Changing a nanobody against a T9SS sorting domain protein

The target is a T9SS type A sorting domain-containing protein from Bacteroidota.

Target sequence, possibly a single domain of the protein: MFAKTKTTTFIDNLTVEVDDIVPSPLHVVLLSEDGKICCKTQKLISTASTSFCIEGLSELPYGVYTLQCIQGDEMVECKAVKRV

Starting nanobody, numbered sequentially along the chain: EVQLVESGGGLVQPGGSLRLSCAASGSIGDDNLWAWYRQAPGKGRELVAGINSKGRTKYADSVKGRFTISRDNAKNTLYLQMNSLRPEDTAVYYCAFYNFGYGSDDVNLYWGQGTLVTVSS

Predicted structure:
Amino acid sequence: MFAKTKTTTFIDNLTVEVDDIVPSPLHVVLLSEDGKICCKTQKLISTASTSFCIEGLSELPYGVYTLQCIQGDEMVECKAVKRV
Amino acid sequence: EVQLVESGGGLVQPGGSLRLSCAASGSIGDDNLWAWYRQAPGKGRELVAGINSKGRTKYADSVKGRFTISRDNAKNTLYLQMNSLRPEDTAVYYCAFYNFGYGSDDVNLYWGQGTLVTVSS
């Protein structure tokens, strides 16, 4: 299972691309550099859905964040940089 | 609610070994993921190793072949065996536990307080 951000920087939103479709929900957690949860959500990925957007990120301080994608018992991480 | 307590950190010479432990108490679901993270001074927290409920492991490239993650489900305890330690492994090591619940906001992430590992001659 693979998921990643479409870009490595963001302002207001992050687009997540999903390479694998399974019936389990995809859990997404955005962490600050210190491990604090900034955002979490979940999506049920269907056969036609290959990406989705995490919105509501405009108020985050700029800096480096970690996006964690969890599906079933598997996890992947991407770094993302919040810019102005 | 889950509480995590790390132990086993300390000062060790380059090439040495340490074993970290993380004991969990509280509600442990059937589907879960354990991980070790580390944070060096002035840097962000990075994944070191993970292990899922089926025993599948994942390692950062920088620790492959030197570190081994394991879990003891009877004791609800996570371990990290660290061999061939290097100065760049110096960090606070954090235990992380992901508990998968039911419903729309059903991933819970718990952190321990951290245990310091210093690799220095």
């Amino acid at each position: 299972m693979f998921a990643k951000t479409k870009t490595t920087t963001f302002i207001d939103n992050l687009t997540v691309e999903v390479d694998d479709i399974v019936p389990s929900p995809l859990h997404v957690v955005l962490l600050s550099e210190d491990g604090k949860i900034c955002c979490k959500t979940q999506k049920l990925i269907s056969t036609a859905s290959t990406s989705f957007c995490i919105e509501g990120l405009s108020e985050l301080p700029y800096g480096v964040y970690t996006l964690q994608c969890i599906q079933g018992d598997e996890m992947v991480e991407c770094k993302a940089v919040k810019r102005v | 609610e889950v509480q995590l307590v790390e132990s086993g950190g300390g000062l060790v010479q380059p090439g040495g070994s340490l074993r970290l432990s993380c004991a969990a108490s509280g509600s442990i679901g059937d589907d879960n993921l354990w991980a070790w993270y580390r944070q060096a001074p002035g840097k962000g927290r990075e994944l070191v190793a993970g292990i899922n409920s089926k025993g599948r492991t994942k390692y950062a490239d920088s620790v492959k072949g030197r570190f081994t993650i394991s879990r003891d489900n009877a004791k609800n305890t996570l371990y990290l065996q660290m061999n061939s330690l290097r100065p760049e492994d110096t960090a606070v090591y954090y235990c992380a536990f992901y508990n998968f619940g039911y419903g729309s906001d059903d991933v819970n992430l718990y952190w321990g307080q951290g245990t310091l590992v210093t690799v220095s001659s």

All the structures and binding effects here come from computation, and none has been measured.

What happens when the nanobody's Tyr98, in CDR3, changes to Ile?

Prediction: The change is predicted to impair binding severely. Tyr98 hydrogen bonds to the target's Gln68 and rests against Gln68, Ile70 and Met75. Isoleucine is hydrophobic but has neither the hydroxyl nor the reach of the ring, which may be why this candidate finds no reliable pose. The starting sequence remains the working design.

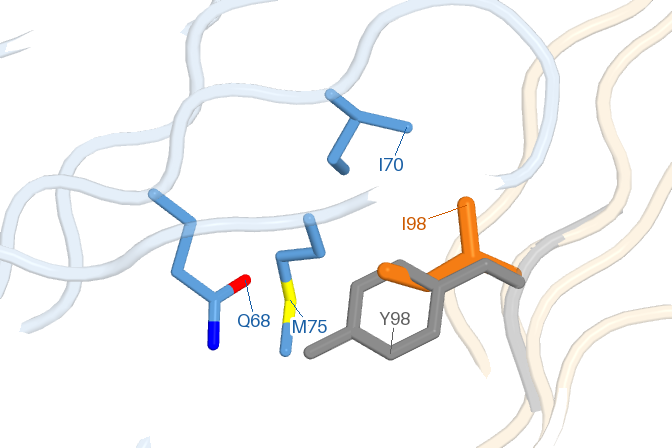
Tyr98 to Ile, laid onto the earlier pose, with the old side chain in gray, the new one in orange, and target Gln68, Ile70 and Met75 in blue. In every panel, a dashed line is a polar contact in that particular model; a bond that most other predictions lack is treated as absent in the text.

What about Asn52 to Leu, in the nanobody's CDR2?

Prediction: Leucine is predicted to impair binding. Asn52 lies against the target's Asp73 and hydrogen bonds to its Glu74. The candidate's placement is uncertain, but leucine's side chain cannot make that bond, and it is probably a poor neighbour for acidic residues.

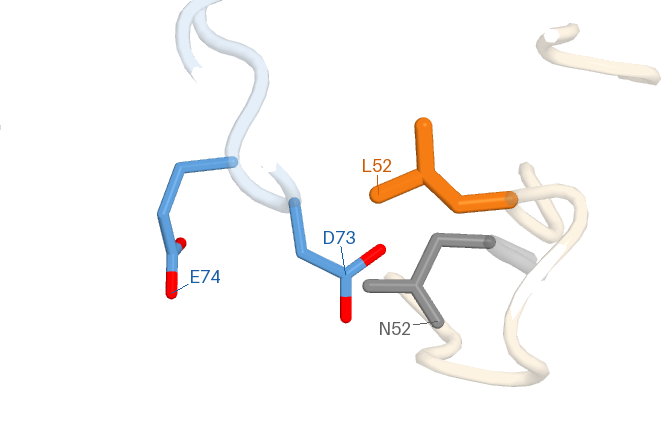
Asn52 to Leu, beside target Asp73 and Glu74.

How does the nanobody respond to Leu33 to Val, in CDR1?

Prediction: This is predicted to impair binding greatly. Leu33 makes a hydrophobic contact with the target's Met75. Valine is a carbon shorter and may fall short of that partner, though there is no dependable structure of the candidate to check.

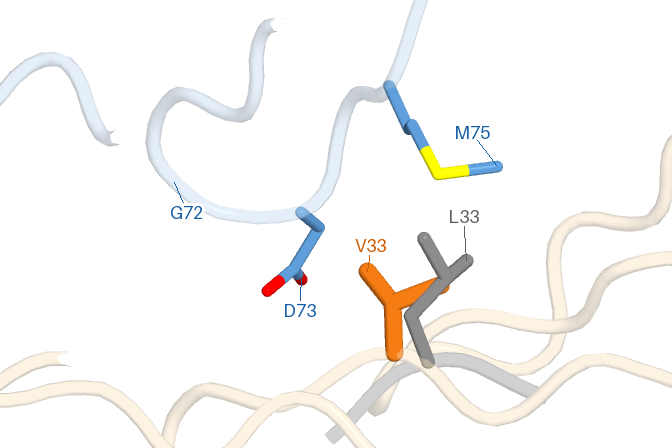
Leu33 to Val, near target Gly72, Asp73 and Met75.

What if the nanobody takes Ser53 to Asn in CDR2 and Leu109 to Ala in CDR3?

Prediction: Together they are predicted to impair binding sharply. Ser53 hydrogen bonds to the target's Asp73, while Leu109 covers the target's Leu31 and Ile37. The new contacts are unresolved. Alanine would probably leave that hydrophobic patch bare, but either change could be responsible.

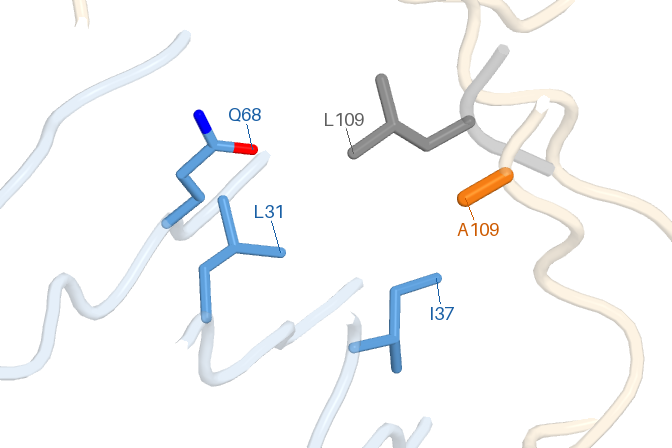
Leu109 to Ala, with target Leu31, Ile37 and Gln68.

And Leu109 to Trp, on its own?

Prediction: Tryptophan is also predicted to impair binding by a wide margin. Leucine fits against the target's Leu31 and Ile37, whereas the tryptophan candidate has no convincing bound arrangement. The ring may be too bulky, suggesting that shape matters here as well as hydrophobicity.

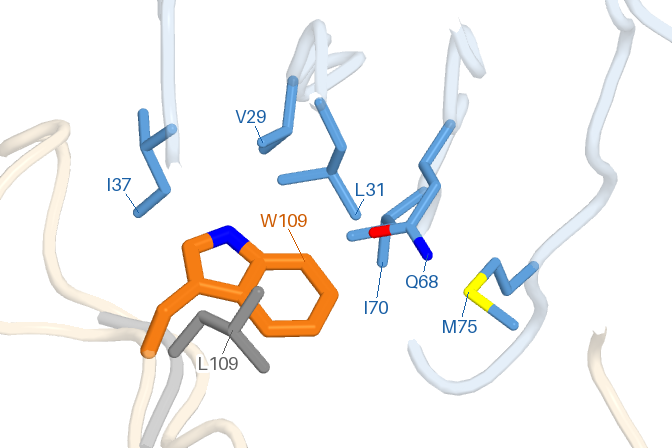
Leu109 to Trp, laid onto the earlier pose, among target residues including Val29, Leu31 and Ile37.

What comes of pairing Ser53 to Asp in CDR2 with Asp106 to Asn in CDR3?

Prediction: The pair is predicted to impair binding heavily. The nanobody's Asp106 only grazes the target's His27 and Gln42, while Ser53 bonds to target Asp73. An aspartate at 53 would set one negative charge beside another. Repulsion is plausible, although the pose is uncertain and neither change is tested alone.

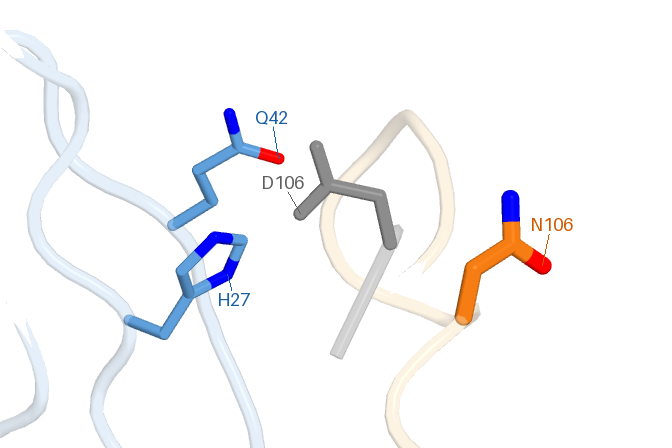
Asp106 to Asn, near target His27 and Gln42.

What does Phe100 to Pro do in the nanobody's CDR3?

Prediction: It is predicted to impair binding. The phenylalanine ring lies across the target's Ile70, Gly72 and Asp73. Proline offers less surface and constrains the backbone, and either effect could explain why the candidate does not settle into a clear position.

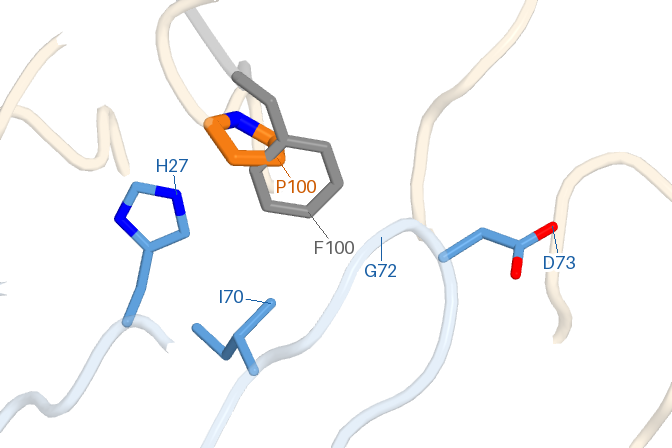
Phe100 to Pro, with target His27, Ile70, Gly72 and Asp73.

How about Phe100 to Gln with Ser104 to Thr, both in CDR3?

Prediction: This combination is predicted to impair binding severely. Glutamine puts a polar amide in place of the ring that meets the target's Ile70. Ser104 bonds to target Gln42 through its backbone, which threonine could in principle still do. Without a trustworthy pose or separate tests, the two effects cannot be untangled.

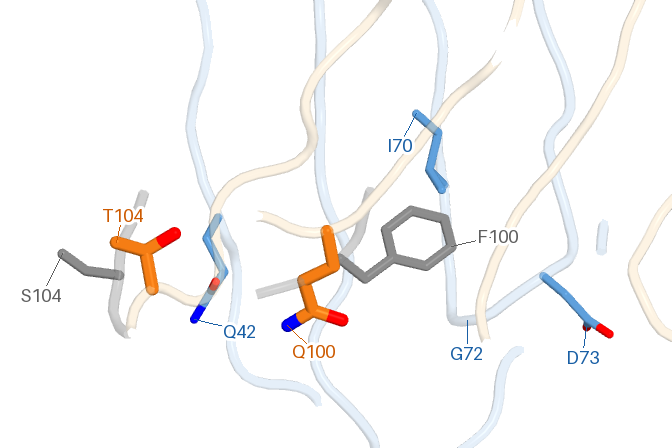
Phe100 to Gln and Ser104 to Thr, with target Gln42, Ile70, Gly72 and Asp73.

What if the nanobody combines Ser53 to His with Phe100 to Leu?

Prediction: These changes are predicted to impair binding. Histidine is much larger than the serine that bonds to target Asp73, and leucine keeps hydrophobic character near target Ile70 but gives up the flat ring. Either might disturb the fit, and the new contacts cannot be read reliably.

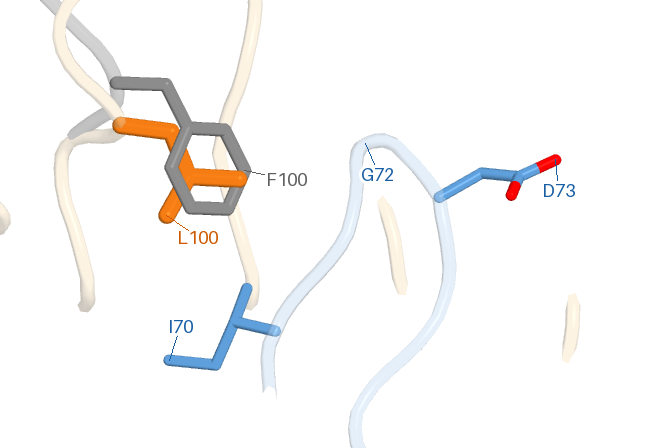
Phe100 to Leu, beside target Ile70, Gly72 and Asp73.

How do Tyr102 to Thr and Ser104 to Thr fare together in CDR3?

Prediction: They are predicted to impair binding. Tyr102 has no lasting contact with the target, and Ser104 uses its backbone to bond to target Gln42. The candidate's placement is unclear, and the old contacts do not explain the result.

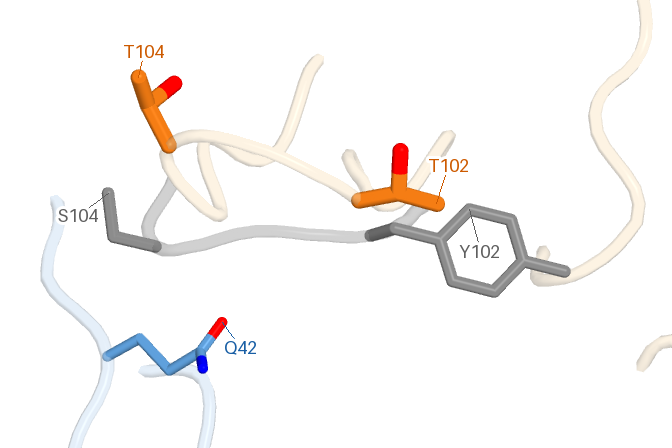
Tyr102 to Thr and Ser104 to Thr, with target Gln42.

What follows from Lys54 to Tyr in CDR2 and Gly103 to Tyr in CDR3?

Prediction: The two tyrosines are predicted to impair binding greatly. Lys54 only brushes the target's Asp73, as Gly103 does the target's Gln42, so lost contacts explain little. No credible pose emerges. Removing a positive charge near an acid, or a flexible glycine from a loop, might contribute.

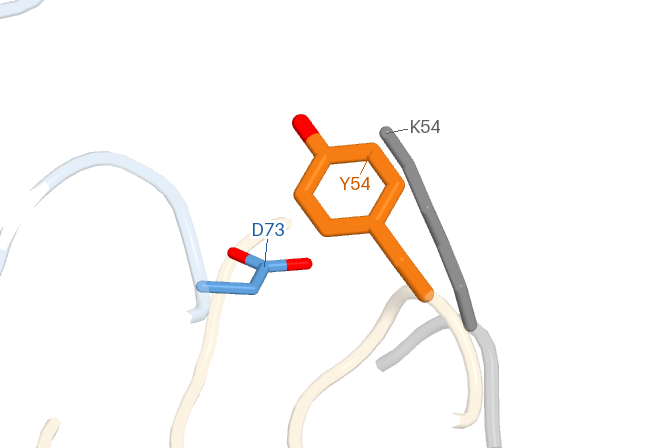
Lys54 to Tyr, laid onto the earlier pose, near target Asp73.

Back in CDR1, what is the effect of Leu33 to Met?

Prediction: Methionine is predicted to impair binding, though less than valine. It is hydrophobic, like the leucine that touches target Met75, but unbranched and more flexible. Its own contacts are uncertain. The two results suggest that this position is sensitive to both size and shape.

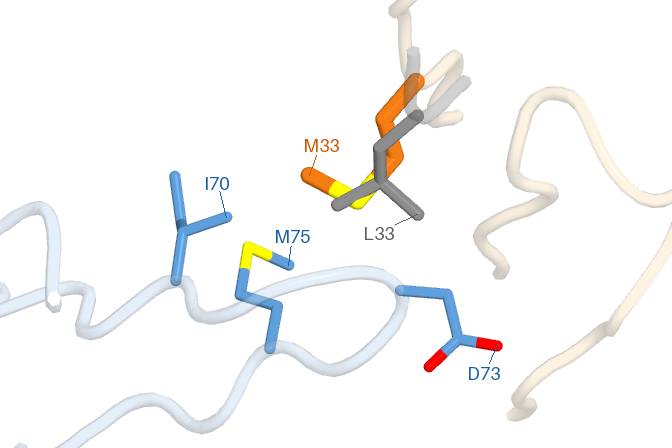
Leu33 to Met, with target Ile70, Asp73 and Met75.

What about Asp31 to Lys in CDR1 alongside Ser53 to His in CDR2?

Prediction: The pairing is predicted to impair binding. Asp31 sits near the like charge of the target's Asp73, so lysine might relieve some repulsion, while histidine might break the serine's bond to that same residue. The pose is too uncertain to tell, and the value of Lys31 alone stays unknown. The working design is still the starting sequence.

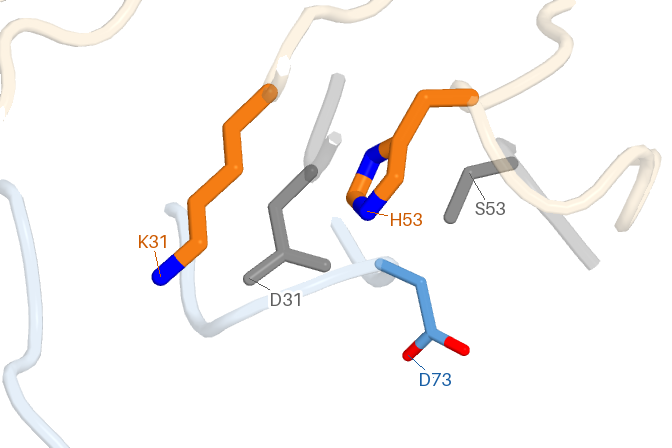
Asp31 to Lys and Ser53 to His, around target Asp73.

What happens with Asn32 to Arg, in the nanobody's CDR1?

Prediction: This change is predicted to improve binding greatly. Asn32 hardly reaches the target's Asp73, whereas Arg32 hydrogen bonds to the backbone of target Gly72. Arginine's length probably makes that bond possible, and its positive charge should suit this acidic loop.

Nearby contacts shift too. The nanobody's Leu33 gains contact with target Ile70 and Asp73, and its Asn52 adds a hydrogen bond to the Asp73 backbone, while its Phe100 leaves Ile70. The Arg32 candidate becomes the working design.

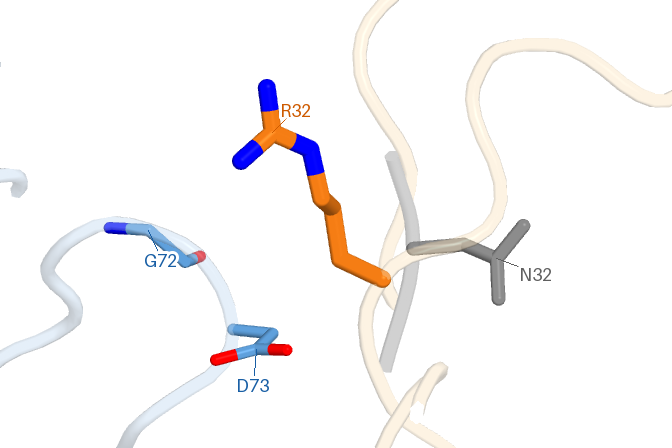
Asn32 to Arg, beside target Gly72 and Asp73.

With Arg32 in place, what do Leu33 to Asn and Asn52 to Thr do to the nanobody?

Prediction: They are predicted to impair binding sharply. Leu33 now rests on the target's Ile70 and Asp73, and Asn52 bonds to target Glu74 and the Asp73 backbone. The candidate has no reliable pose. A polar residue at 33 may spoil the packing, and the shorter threonine may miss asparagine's partners.

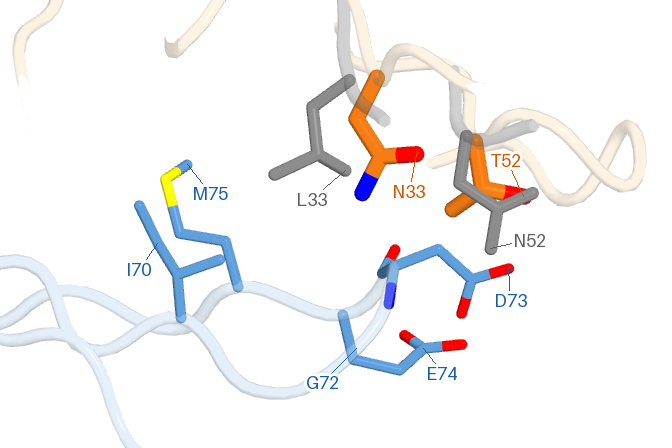
Leu33 to Asn and Asn52 to Thr, laid onto the earlier pose, with target Ile70 and Gly72 through Met75.

How does the working design take Phe100 to Ile and Asp105 to Gly, in CDR3?

Prediction: The combination is predicted to impair binding. Phe100 now leans on the target's His27, and Ile100 meets target Ile70 instead. Asp105 has a backbone hydrogen bond to His27, whereas Gly105 only skims target His27 and Gln42.

Elsewhere, the nanobody's Ser53 gains packing against target Asp73, but Leu33 loses target Ile70, and Asn52 loses its bonds to target Asp73 and Glu74. These losses in other loops may account for the outcome. Neither change is kept.

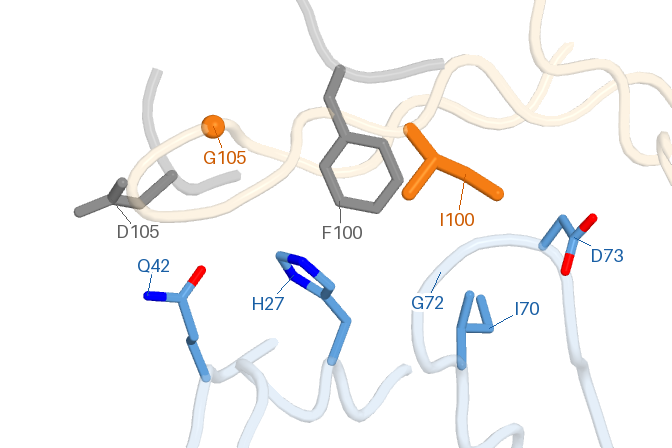
Phe100 to Ile and Asp105 to Gly, with target residues including His27, Gln42 and Ile70.

What if CDR3 carries Tyr98 to Thr and Val107 to Thr?

Prediction: These threonines are predicted to impair binding severely. Tyr98 bonds to target Gln68 and touches Ile70 and Met75, while Val107 sits against target His27 and bonds through its backbone to target Lys40. The new arrangement is unresolved. Threonine is probably too short at 98, echoing the isoleucine result there, though added polarity at 107 may also cost something.

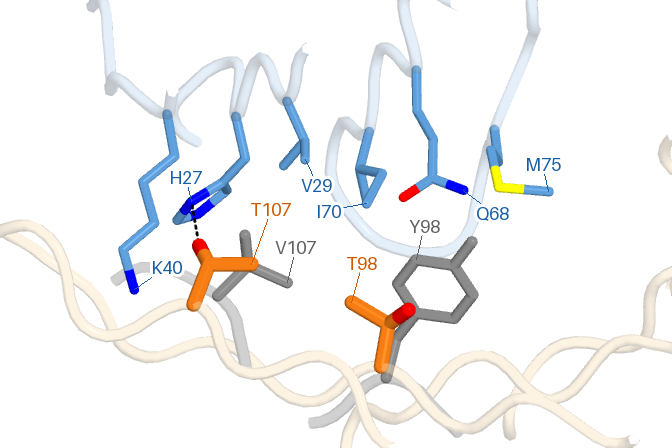
Tyr98 to Thr and Val107 to Thr, laid onto the earlier pose, with target residues including His27, Lys40, Gln68 and Ile70.

What is the effect of Lys54 to Arg in CDR2 with Asp105 to Arg in CDR3?

Prediction: The pair is predicted to improve binding. In the working design, Lys54 forms a salt bridge with the target's Asp73. Arg54 bridges to both Asp73 and Glu74, plausibly because its broad guanidinium group can span neighbouring acids.

Arg105 gives up the backbone bond to target His27 and makes only glancing contact with His27 and Gln42, and the nanobody's Tyr98 loses touch with target Met75. The added salt bridge is an appealing explanation, but neither change is isolated. Both join Arg32 in the working design.

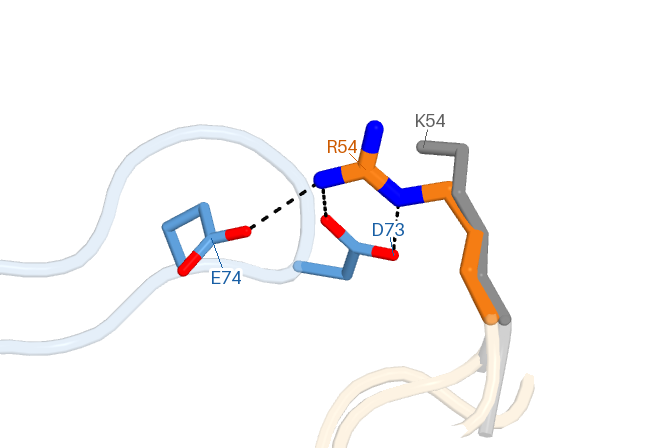
Lys54 to Arg, beside target Asp73 and Glu74.

What comes of Leu33 to Ile in CDR1 and Val107 to Leu in CDR3?

Prediction: Together they are predicted to improve binding. Ile33 keeps leucine's volume and its contacts with the target's Ile70, Asp73 and Met75. Leu107 retains valine's contact with target His27 and the backbone bond to target Lys40, and its longer side chain also reaches Ile70.

The nanobody gains packing from Arg32 onto target Asp73, Arg45 onto target Gly35, and Tyr98 onto target Met75. Meanwhile Tyr98 leaves target Ile70, and Asp106 loses a salt bridge to target Lys40. A snugger overall fit may outweigh these losses, with the credit belonging to the pair. Both changes are kept.

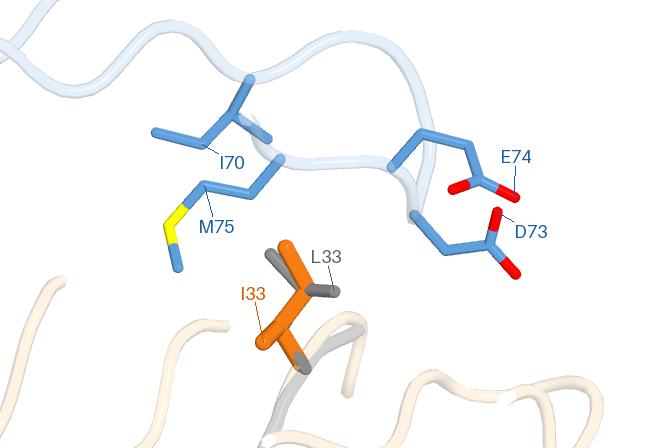
Leu33 to Ile, with target Ile70, Asp73, Glu74 and Met75.

That candidate is the best design overall, carrying Asn32 to Arg, Leu33 to Ile, Lys54 to Arg, Asp105 to Arg and Val107 to Leu. Together these changes are predicted to improve binding greatly over the start, and the interface is modelled with confidence.

Final nanobody sequence: EVQLVESGGGLVQPGGSLRLSCAASGSIGDDRIWAWYRQAPGKGRELVAGINSRGRTKYADSVKGRFTISRDNAKNTLYLQMNSLRPEDTAVYYCAFYNFGYGSRDLNLYWGQGTLVTVSS

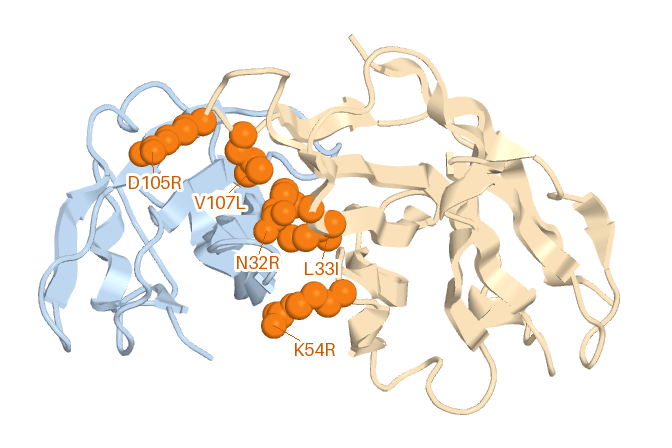
The whole final complex, with the target in pale blue, the nanobody in pale orange, and side chains that differ from the start as orange spheres.

So what does this target want from a binder? Around its Gly72, Asp73 and Glu74, the predictions favor positive charge and hydrogen bond donors. The nanobody's Arg32 reaches the loop backbone, Arg54 and Arg56 form salt bridges, and Asn52 and Ser53 supply hydrogen bonds from compact side chains. Of the changes kept, only Arg32 shows its predicted benefit alone.

Along the target's strands, the predictions favor closely fitted hydrophobic residues: isoleucine or leucine at nanobody position 33 against target Ile70 and Met75, Tyr98 with its hydrogen bond to target Gln68, Leu107 across target His27 and Ile70, and Leu109 over target Leu31 and the nearby loop residue Ile37. Phenylalanine remains the preferred choice at 100.

The nanobody also makes hydrogen bonds that no candidate tests. Its Tyr37 bonds to target Gln68 and Glu77, its Lys58 to the backbone of target Met75, and its Gln39, Arg45 and Trp111 to the target loop from Glu33 to Gly35.

The predictions argue against shrinking position 33 or making it methionine, putting leucine at 52, removing the tyrosine at 98, or placing proline at 100 or tryptophan at 109. Every candidate that replaces Ser53 or Ser104 also fares worse, though always with a second change. What they favor is arginine facing the target's acidic loop, with hydrophobic side chains of closely matched size beside it.